The target is a DUF1652 domain-containing protein from Pseudomonas, or possibly one domain of it. Its site is largely helical, with adjoining loops, and mixes hydrophobic and charged side chains.

Target sequence: MKCMSLPRACELINIYFQPLAFEAALDAPQSLHACVFDPASGERLLTVLGIHCNTSPTLHDVKRIIRTIESDLQIVMPSVRSGALPATL

Starting binder, a nanobody (VHH): QVQLQESGGGLVQAGGSLRLSCAASGNIDGLEKMGWYRQAPGKERELVAGISESGVTFYADSVKGRFTISRDNAKNTVYLQMNSLKPEDTAVYYCAVLLLNDYDDDGITIYWGQGTQVTVSS

Modelled complex:
């Protein structure tokens, strides 16, 4: 499976979660923290700590991270569903 | 390449209903999201509704409670049930799909349908 840079992986995840905003950073060599925001209000909708991710993730890693975030969003905000498509292209 | 087959548009009186369909075919491995955008004359294209492969939905505020999105993953088809239609819903509706796969160089690709006209008369 093809590896990509961590910034590229975050870009794909960001596109996936539009119109919501996605930001992430490594806390440690294989530990990512991520935040999802409402870009209109700036409201933090979700923070996820300790996501397993290295500096050369594969597309499989990207999909796993996406599914983790989507699952957590449904738990935290079941009445306000997250966006499922990019806002613009 | 991906092909999108849209259907279900037309002319309807206010208060009426329409059901849009869009079937995706071709190289559709990694089909993660499907949904609908619309564009009224003189306005920018806006997201109406979307649905993920796992069934997580999104609706624009202007259509919540009136429109319902659903998806048949076995047929790779997305549906938009539009009820209580208003003249303000008049637009060209575009099917859109998002693929995540390493088939393309970018890893993420979005395909657009040709659009189907929905006209709601008062």
């Amino acid at each position: 499976m093809k590896c990509m840079s961590l910034p590229r992986a975050c870009e794909l995840i960001n596109i996936y979660f539009q119109p919501l905003a996605f930001e992430a950073a490594l806390d440690a060599p294989q530990s990512l923290h991520a935040c999802v925001f409402d870009p209109a209000s700036g409201e933090r909708l979700l923070t996820v700590l300790g996501i397993h991710c290295n500096t050369s993730p594969t597309l499989h890693d990207v999909k796993r991270i996406i599914r983790t975030i989507e699952s957590d969003l449904q738990i935290v905000m079941p009445s306000v569903r997250s966006g499922a498509l990019p806002a613009t292209l | 390449q991906v092909q999108l087959q849209e259907s279900g548009g037309g002319l309807v009186q206010a208060g009426g209903s329409l059901r849009l369909s869009c079937a995706a075919s071709g190289n559709i491995d990694g089909l993660e999201k499907m949904g609908w955008y619309r564009q009224a004359p003189g306005k920018e294209r806006e997201l109406v509704a979307g649905i993920s492969e796992s069934g997580v939905t999104f609706y624009a505020d202007s259509v919540k409670g009136r429109f319902t999105i659903s998806r048949d993953n076995a047929k790779n088809t997305v549906y938009l049930q539009m009820n209580s239609l208003k003249p303000e819903d008049t637009a060209v509706y575009y099917c859109a799909v998002l693929l995540l796969n390493d088939y393309d160089d970018d890893g993420i690709t979005i395909y657009w349908g040709q659009g189907t006209q929905v006209t709601v008369s008062s």

Every structure and binding outcome here comes from computation rather than experiment. Numbering is sequential along each chain, not by an antibody scheme. Changes are always in the binder. Each mutant is compared with the parent sequence, the best design so far, and replaces it only if predicted to bind better.

If Gly55 were changed to Asp, binding would probably be untouched. Neither residue makes a steady target contact from this CDR2 position, and framework Trp112 leaves target Leu89 at no apparent cost.

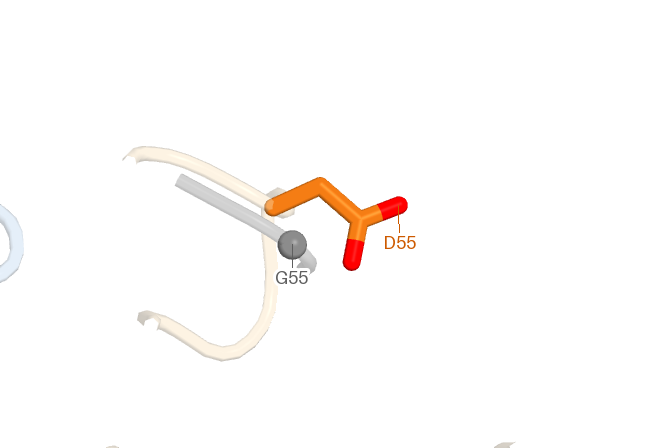
Gly55 to Asp, with the old side chain gray and the new orange; target residues, blue elsewhere, are too distant to draw. These views use one predicted model apiece and draw its polar contacts as dashes; the text follows the consensus of the predictions, so the two can differ.

The mutant with Glu32 to Arg, Ser54 to Lys, Ala96 to Pro and Asp106 to Ser is predicted to lose much of its affinity. It cannot be placed reliably on the target. Glu32 had paired with target Lys63 and Arg67, which may repel an arginine, and proline may distort the strand entering CDR3, but neither effect is isolated.

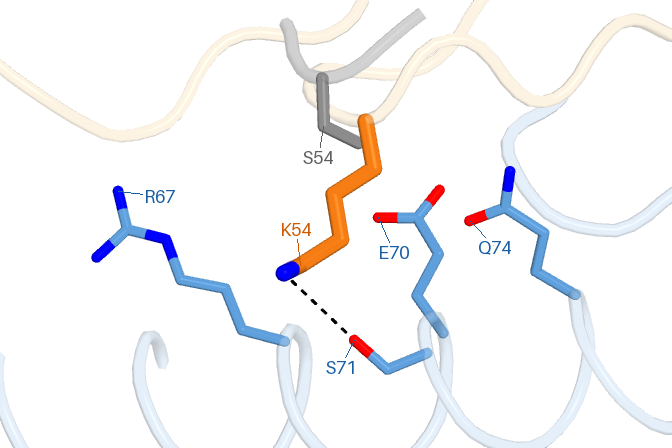
Ser54 to Lys, with target Arg67, Glu70, Ser71 and Gln74.

There is reason to expect that Ser54 to Arg, Phe58 to Leu, Asn101 to Ser and Gly107 to Phe together make binding stronger. In CDR3, Phe107 rests against target Lys2, Met4, Leu12 and Leu59, where glycine offered no side chain. In CDR2, Arg54 forms a salt bridge with target Glu70, and residue 58 trades target Gly83 for Pro86. Residue 101 stays peripheral. Hydrophobic burial and charge pairing may both help, and all four changes enter the parent sequence.

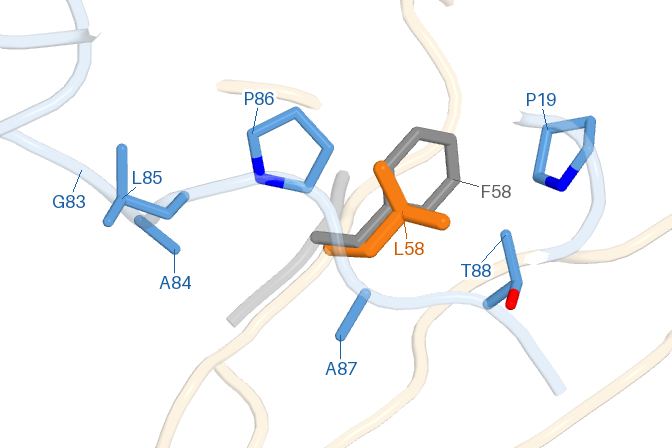
Phe58 to Leu, with target Pro19 and Gly83 through Thr88.

Engineered into the parent sequence, Lys33 to Arg preserves predicted binding. Both CDR1 side chains lie against target Tyr16 and hydrogen-bond to its backbone, and arginine also reaches that of Gln18. The binder shifts, gaining packing through Leu31 but losing the salt bridge from Glu32 to target Lys63, perhaps an even trade.

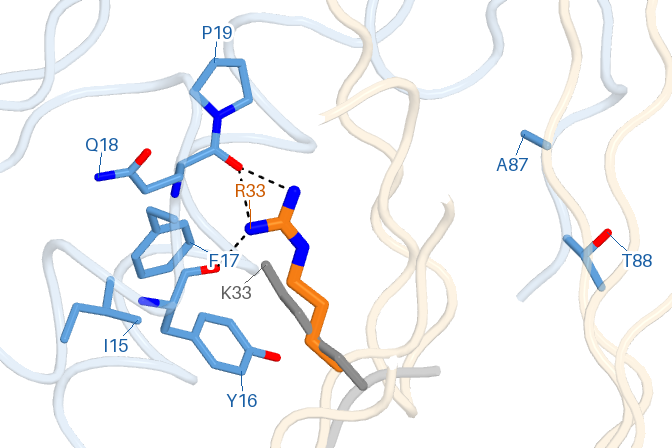
Lys33 to Arg, with target Ile15 through Pro19.

If Ile108 were changed to Gln, binding would probably be improved. Glutamine keeps this CDR3 position against target Leu12 and Ile15 and adds a hydrogen bond to the Leu12 backbone, which isoleucine's side chain cannot make. The pose adjusts, bringing Lys33 to the target Gln18 backbone and framework Leu47 onto target Pro19, so the benefit may be spread out. Gln108 is carried forward.

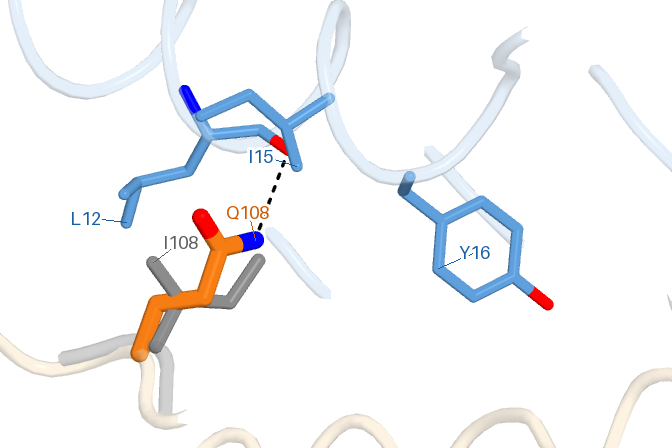
Ile108 to Gln, with target Leu12, Ile15 and Tyr16.

The mutant with Arg54 to Thr, Ser101 to Arg and Asp104 to Gly loses a great deal of predicted affinity. Thr54 hydrogen-bonds to target Glu70, and the Gly104 backbone to target Lys2. However, Arg54's packing against target Arg67 is gone, and the shifted binder gives up its contacts from Lys33 to target Gln18 and from Leu47 to target Pro19. These losses may outweigh the new bonds.

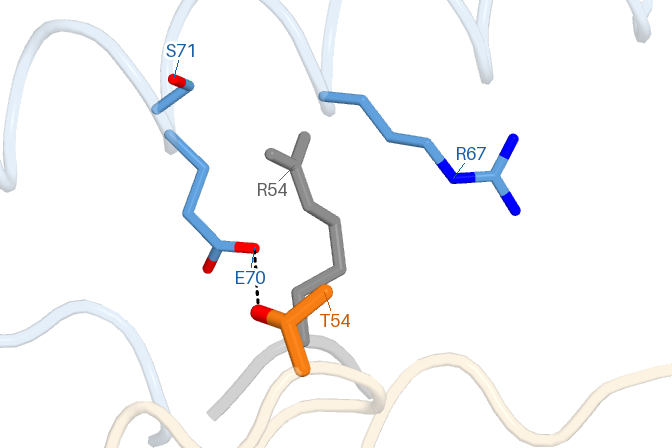
Arg54 to Thr, with target Arg67, Glu70 and Ser71.

Ser52 to Asp, Gly55 to Thr and Asp106 to Glu can together be expected to make binding far weaker. No dependable pose emerges. In the parent sequence, Ser52 hydrogen-bonds to target Glu70 and the Asp106 backbone to target Arg8. Placing an aspartate beside the acidic Glu70 is one plausible cause.

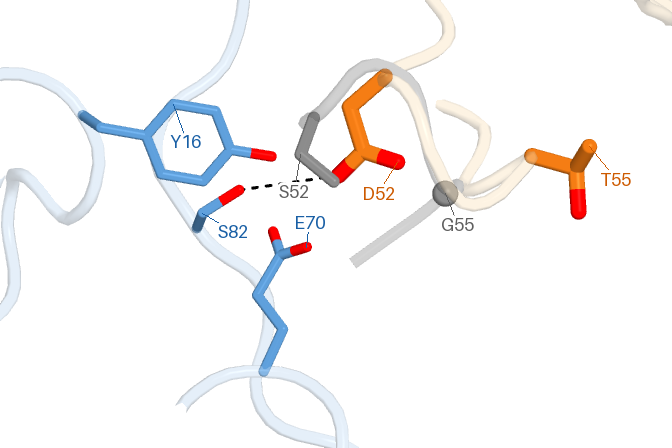
Ser52 to Asp and Gly55 to Thr, with target Tyr16, Glu70 and Ser82.

Built into the parent sequence, Thr57 to Pro loosens modelled binding. Threonine only grazes target Val80, while proline sits against target Arg81, so the contacts do not explain the loss. Proline's rigid backbone and missing amide hydrogen may suit CDR2 poorly.

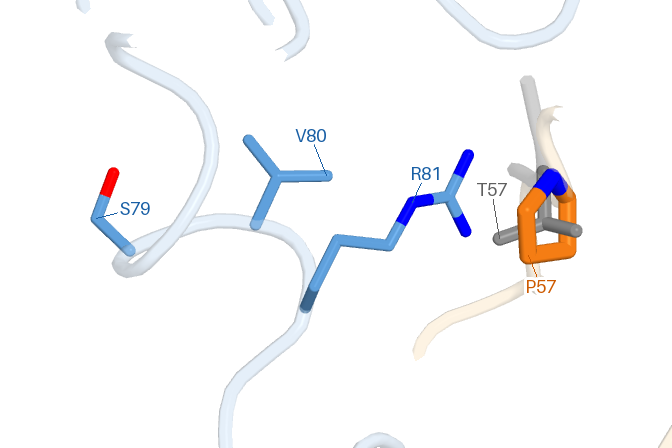
Thr57 to Pro, with target Ser79, Val80 and Arg81.

If Ile28 to Leu, Glu32 to Ile and Leu99 to Ile were made together, binding would probably be improved. Residues 28 and 99 have no steady target contact before or after. Residue 32 gives up its salt bridge to target Lys63, while neighbouring Leu31 settles against target Tyr16, Lys63 and Ile66. This nonpolar packing may repay that loss, along with Leu100's departure from target Lys63 and the loss of Gln108's hydrogen bond. All three changes are kept.

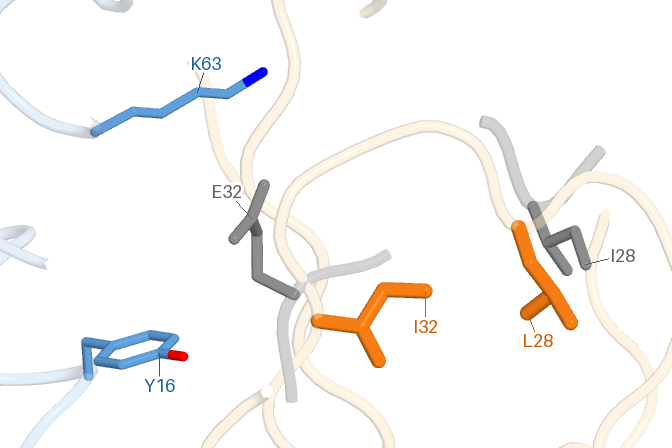
Glu32 to Ile and Ile28 to Leu, with target Tyr16 and Lys63.

The Thr57 to Ala mutant keeps its computed affinity. In the current parent sequence, Thr57 bonds to the target Val80 backbone through both its own backbone and its hydroxyl. Alanine merely brushes target Met77 and Val80, suggesting that those bonds add little.

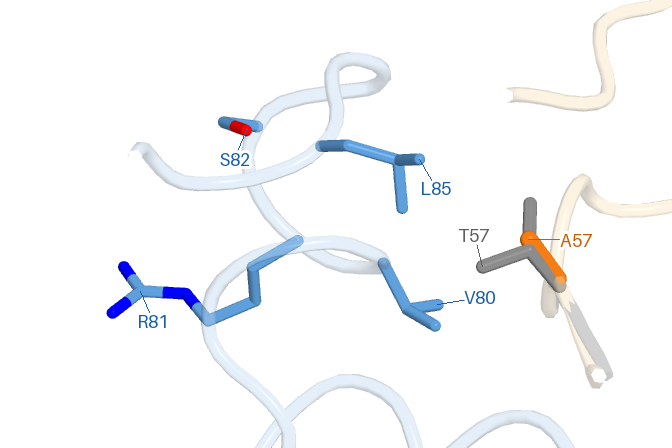
Thr57 to Ala, with target Val80, Arg81, Ser82 and Leu85.

There is reason to expect that Phe107 to Leu makes binding weaker. Leucine still meets target Met4, Leu12 and Leu59 but no longer reaches Lys2. Despite some gains elsewhere, Asp102 loses its bond to target Lys2, Lys33 its bond to target Ile15, and Leu98 its packing against target Tyr16. The larger aromatic ring probably fills this patch better.

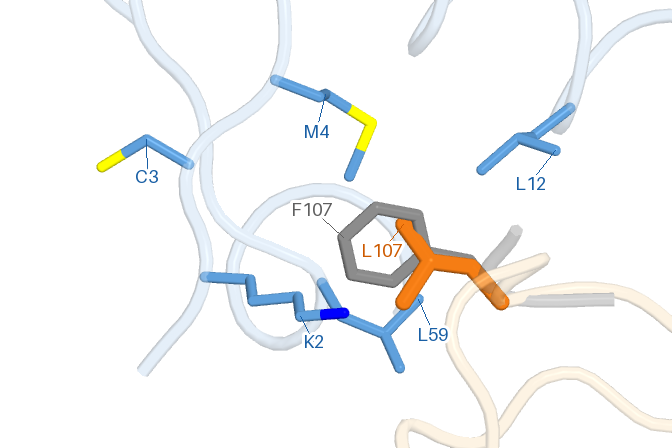
Phe107 to Leu, with target Lys2, Met4, Leu12 and Leu59.

Introduced together, Lys33 to Leu, Ile51 to Leu, Glu53 to Asp and Thr57 to Ile greatly loosen predicted binding. Leu33 still touches target Tyr16 but cannot donate lysine's hydrogen bonds to the backbone of target Ile15, Tyr16 and Gln18. Asp53 keeps the salt bridge to target Arg67 without Glu53's backbone bonds to target Tyr16 and Glu70. In the shifted pose, residue 57 and Leu31 lose their contacts too. Lost polar anchoring is a likely contributor.

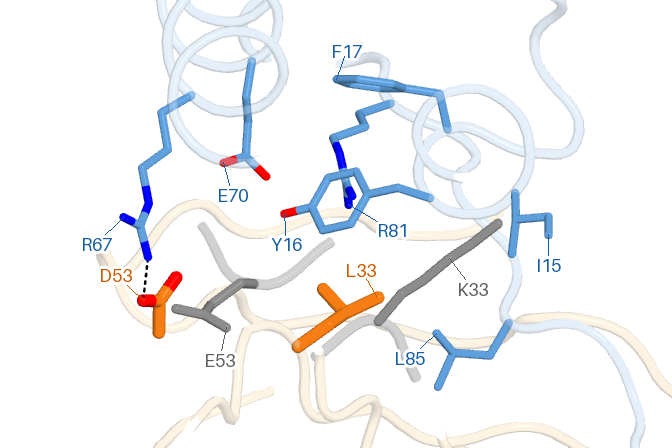
Lys33 to Leu and Glu53 to Asp, with target Ile15, Tyr16, Arg67 and Glu70.

If Asp105 were changed to Pro, binding would probably be unaffected. Its salt bridge to target Lys2 disappears, as does the one from Asp106 to target Arg8. These CDR3 charge pairs appear dispensable, perhaps because water competes well for them.

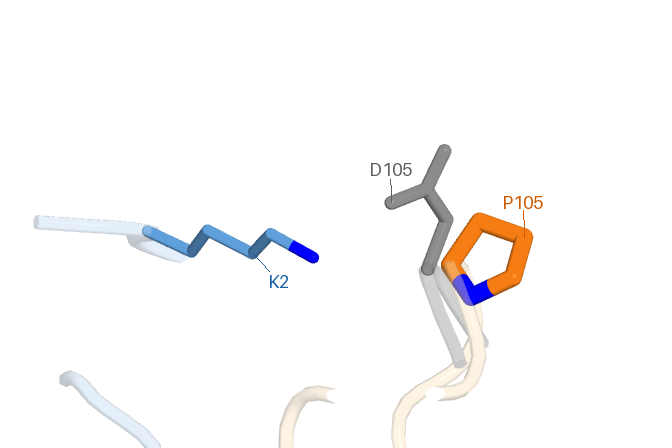
Asp105 to Pro, with target Lys2.

The mutant with Ile51 to Pro, Val56 to Ile and Leu58 to Glu suffers a large drop in predicted affinity. Val56 had nestled against target Glu70, Leu73 and Gln74, and Leu58 against target Phe17 and Leu20. The binder moves, and both sets of contacts vanish, along with Leu31's. A carboxylate probably suits Leu58's hydrophobic patch poorly, and proline may reshape CDR2.

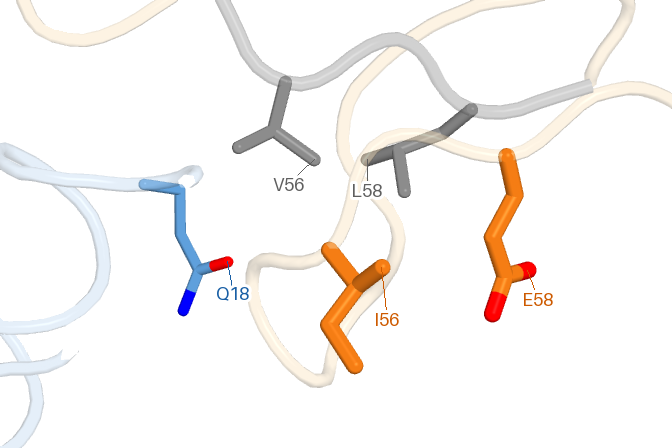
Val56 to Ile and Leu58 to Glu, with target Gln18 and the old binder overlaid on the new pose.

Leu31 to Phe, Thr57 to Arg and Gln108 to Arg can together be expected to make binding neither stronger nor weaker. Phe31 retains leucine's partners and adds target Arg67, while Arg57 loses the bonds to target Val80. Arg108 lies along target Leu12 and Ile15 but brings its charge near target Arg8. Gains and costs may cancel.

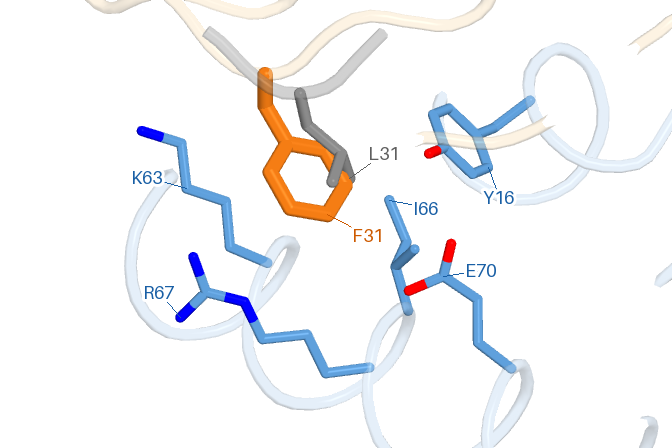
Leu31 to Phe, with target Tyr16, Lys63, Ile66 and Arg67.

Engineered into the parent sequence, Lys33 to Trp, Glu53 to Trp and Tyr59 to Ile sharply loosen modelled binding. Of lysine's backbone partners, Trp33 keeps only target Ile15. Trp53 has no steady contact, residue 59 remains marginal, and Leu31 loses its packing as the pose changes. The bulky rings probably cannot reproduce the polar network around target Tyr16.

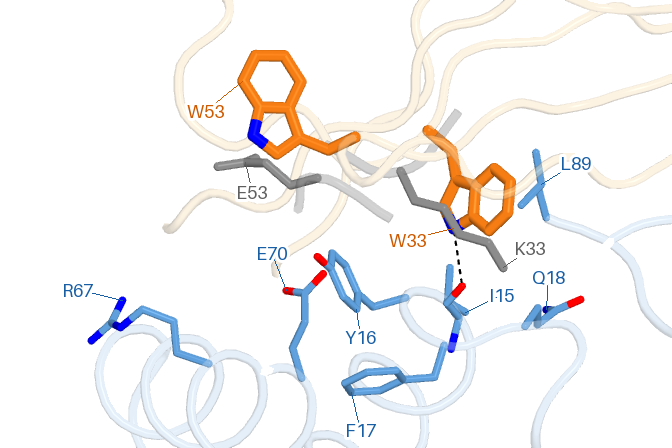
Lys33 to Trp and Glu53 to Trp, with target Ile15 through Gln18, Arg67 and Glu70.

If Ile32 to Leu, Thr57 to Ile, Leu58 to Tyr and Tyr59 to Ile were made together, binding would probably be compromised. Leu32 gains packing against target Tyr16, and Tyr58 keeps target Phe17 while exchanging Leu20 for a hydrogen bond to Glu70. The bonds to target Val80 are lost, though the loss of Leu31's packing may matter more.

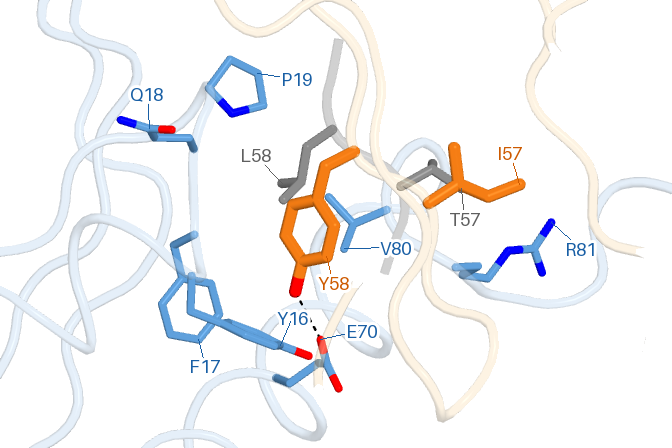
Leu58 to Tyr and Thr57 to Ile, with target Phe17, Glu70 and Val80.

The mutant with Ile51 to Asp, Ser52 to Val and Arg54 to Trp loses much of its computed affinity. Val52 stays on target Tyr16 but lacks the hydroxyl that bonded to Glu70. Trp54 only skims the target, without Arg54's backbone bonds to target Glu70 and Gln74, and Leu31 again loses its packing. Asp51 makes no steady contact but may unsettle the fold, since this position usually faces inward.

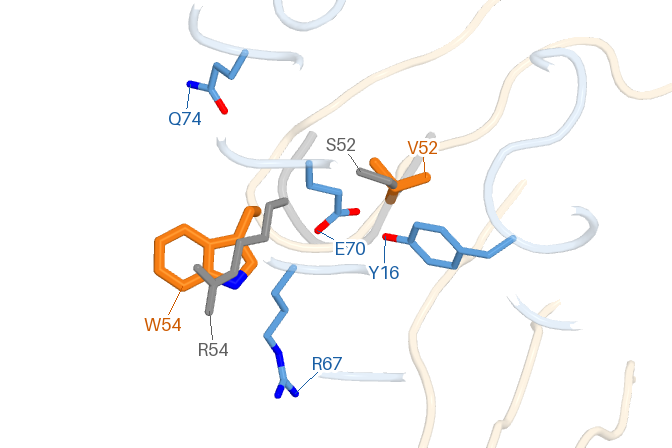
Arg54 to Trp and Ser52 to Val, with target Tyr16, Arg67, Glu70 and Gln74.

There is reason to expect that Arg54 to His, Tyr59 to Trp and Leu100 to Gly together make binding far weaker. His54 hardly reaches target Arg67, and the backbone bonds to target Glu70 and Gln74 are gone. Residues 59 and 100 touch only lightly before and after. The binder shifts, with Ile32 gaining packing as Leu31 loses it, which suggests a poorer seating of both CDR1 and CDR2.

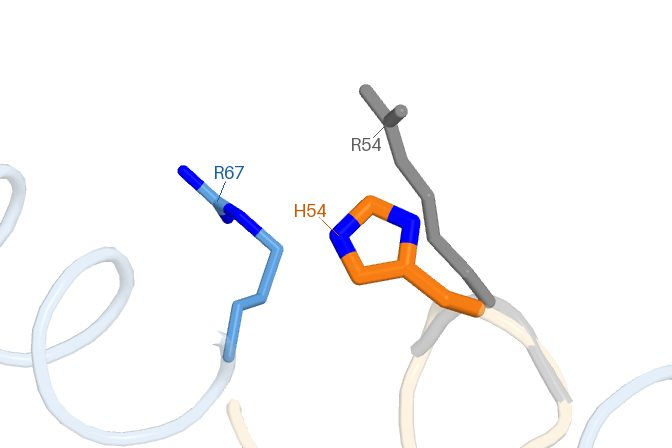
Arg54 to His, with target Arg67 and the old binder overlaid on the new pose.

The best design carries Ile28 to Leu, Glu32 to Ile, Ser54 to Arg, Phe58 to Leu, Leu99 to Ile, Asn101 to Ser, Gly107 to Phe and Ile108 to Gln. It is predicted to bind far better than the start, with moderate confidence in the modelled interface.

Final sequence: QVQLQESGGGLVQAGGSLRLSCAASGNLDGLIKMGWYRQAPGKERELVAGISERGVTLYADSVKGRFTISRDNAKNTVYLQMNSLKPEDTAVYYCAVLILSDYDDDFQTIYWGQGTQVTVSS

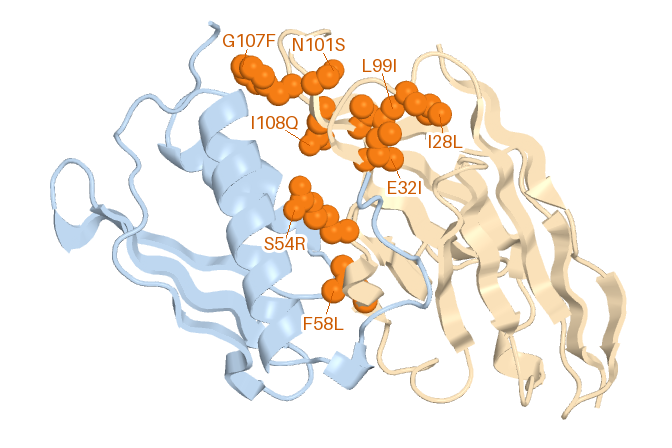
The whole final complex, with the target pale blue, the binder pale orange and side chains that differ from the start as orange spheres.

Against this target, the predictions favor hydrophobic anchors around a hydrogen-bonded centre. Single changes give the clearest evidence: Phe is preferred over Leu at binder position 107, against target Lys2, Met4, Leu12 and Leu59, and Gln over Ile at 108, beside target Leu12. At 33, either Lys or Arg supplies a long hydrogen-bond donor for the target backbone around Tyr16.

Combined changes point, less firmly, to Leu or Phe at binder position 31, against target Tyr16, Lys63 and Ile66. In CDR2 they favor Ser52, Glu53 and Arg54 facing target Arg67 and Glu70, with nonpolar Val56 and Leu58 covering target Leu73, Phe17 and Leu20. The binder's Thr57 hydroxyl and Asp105 charge appear optional. The predictions disfavor proline at 57 and, from combined changes only, Leu or Trp at 33, Pro or Asp at 51, acids at 52 or 58, and combinations that pull Leu31 off its patch.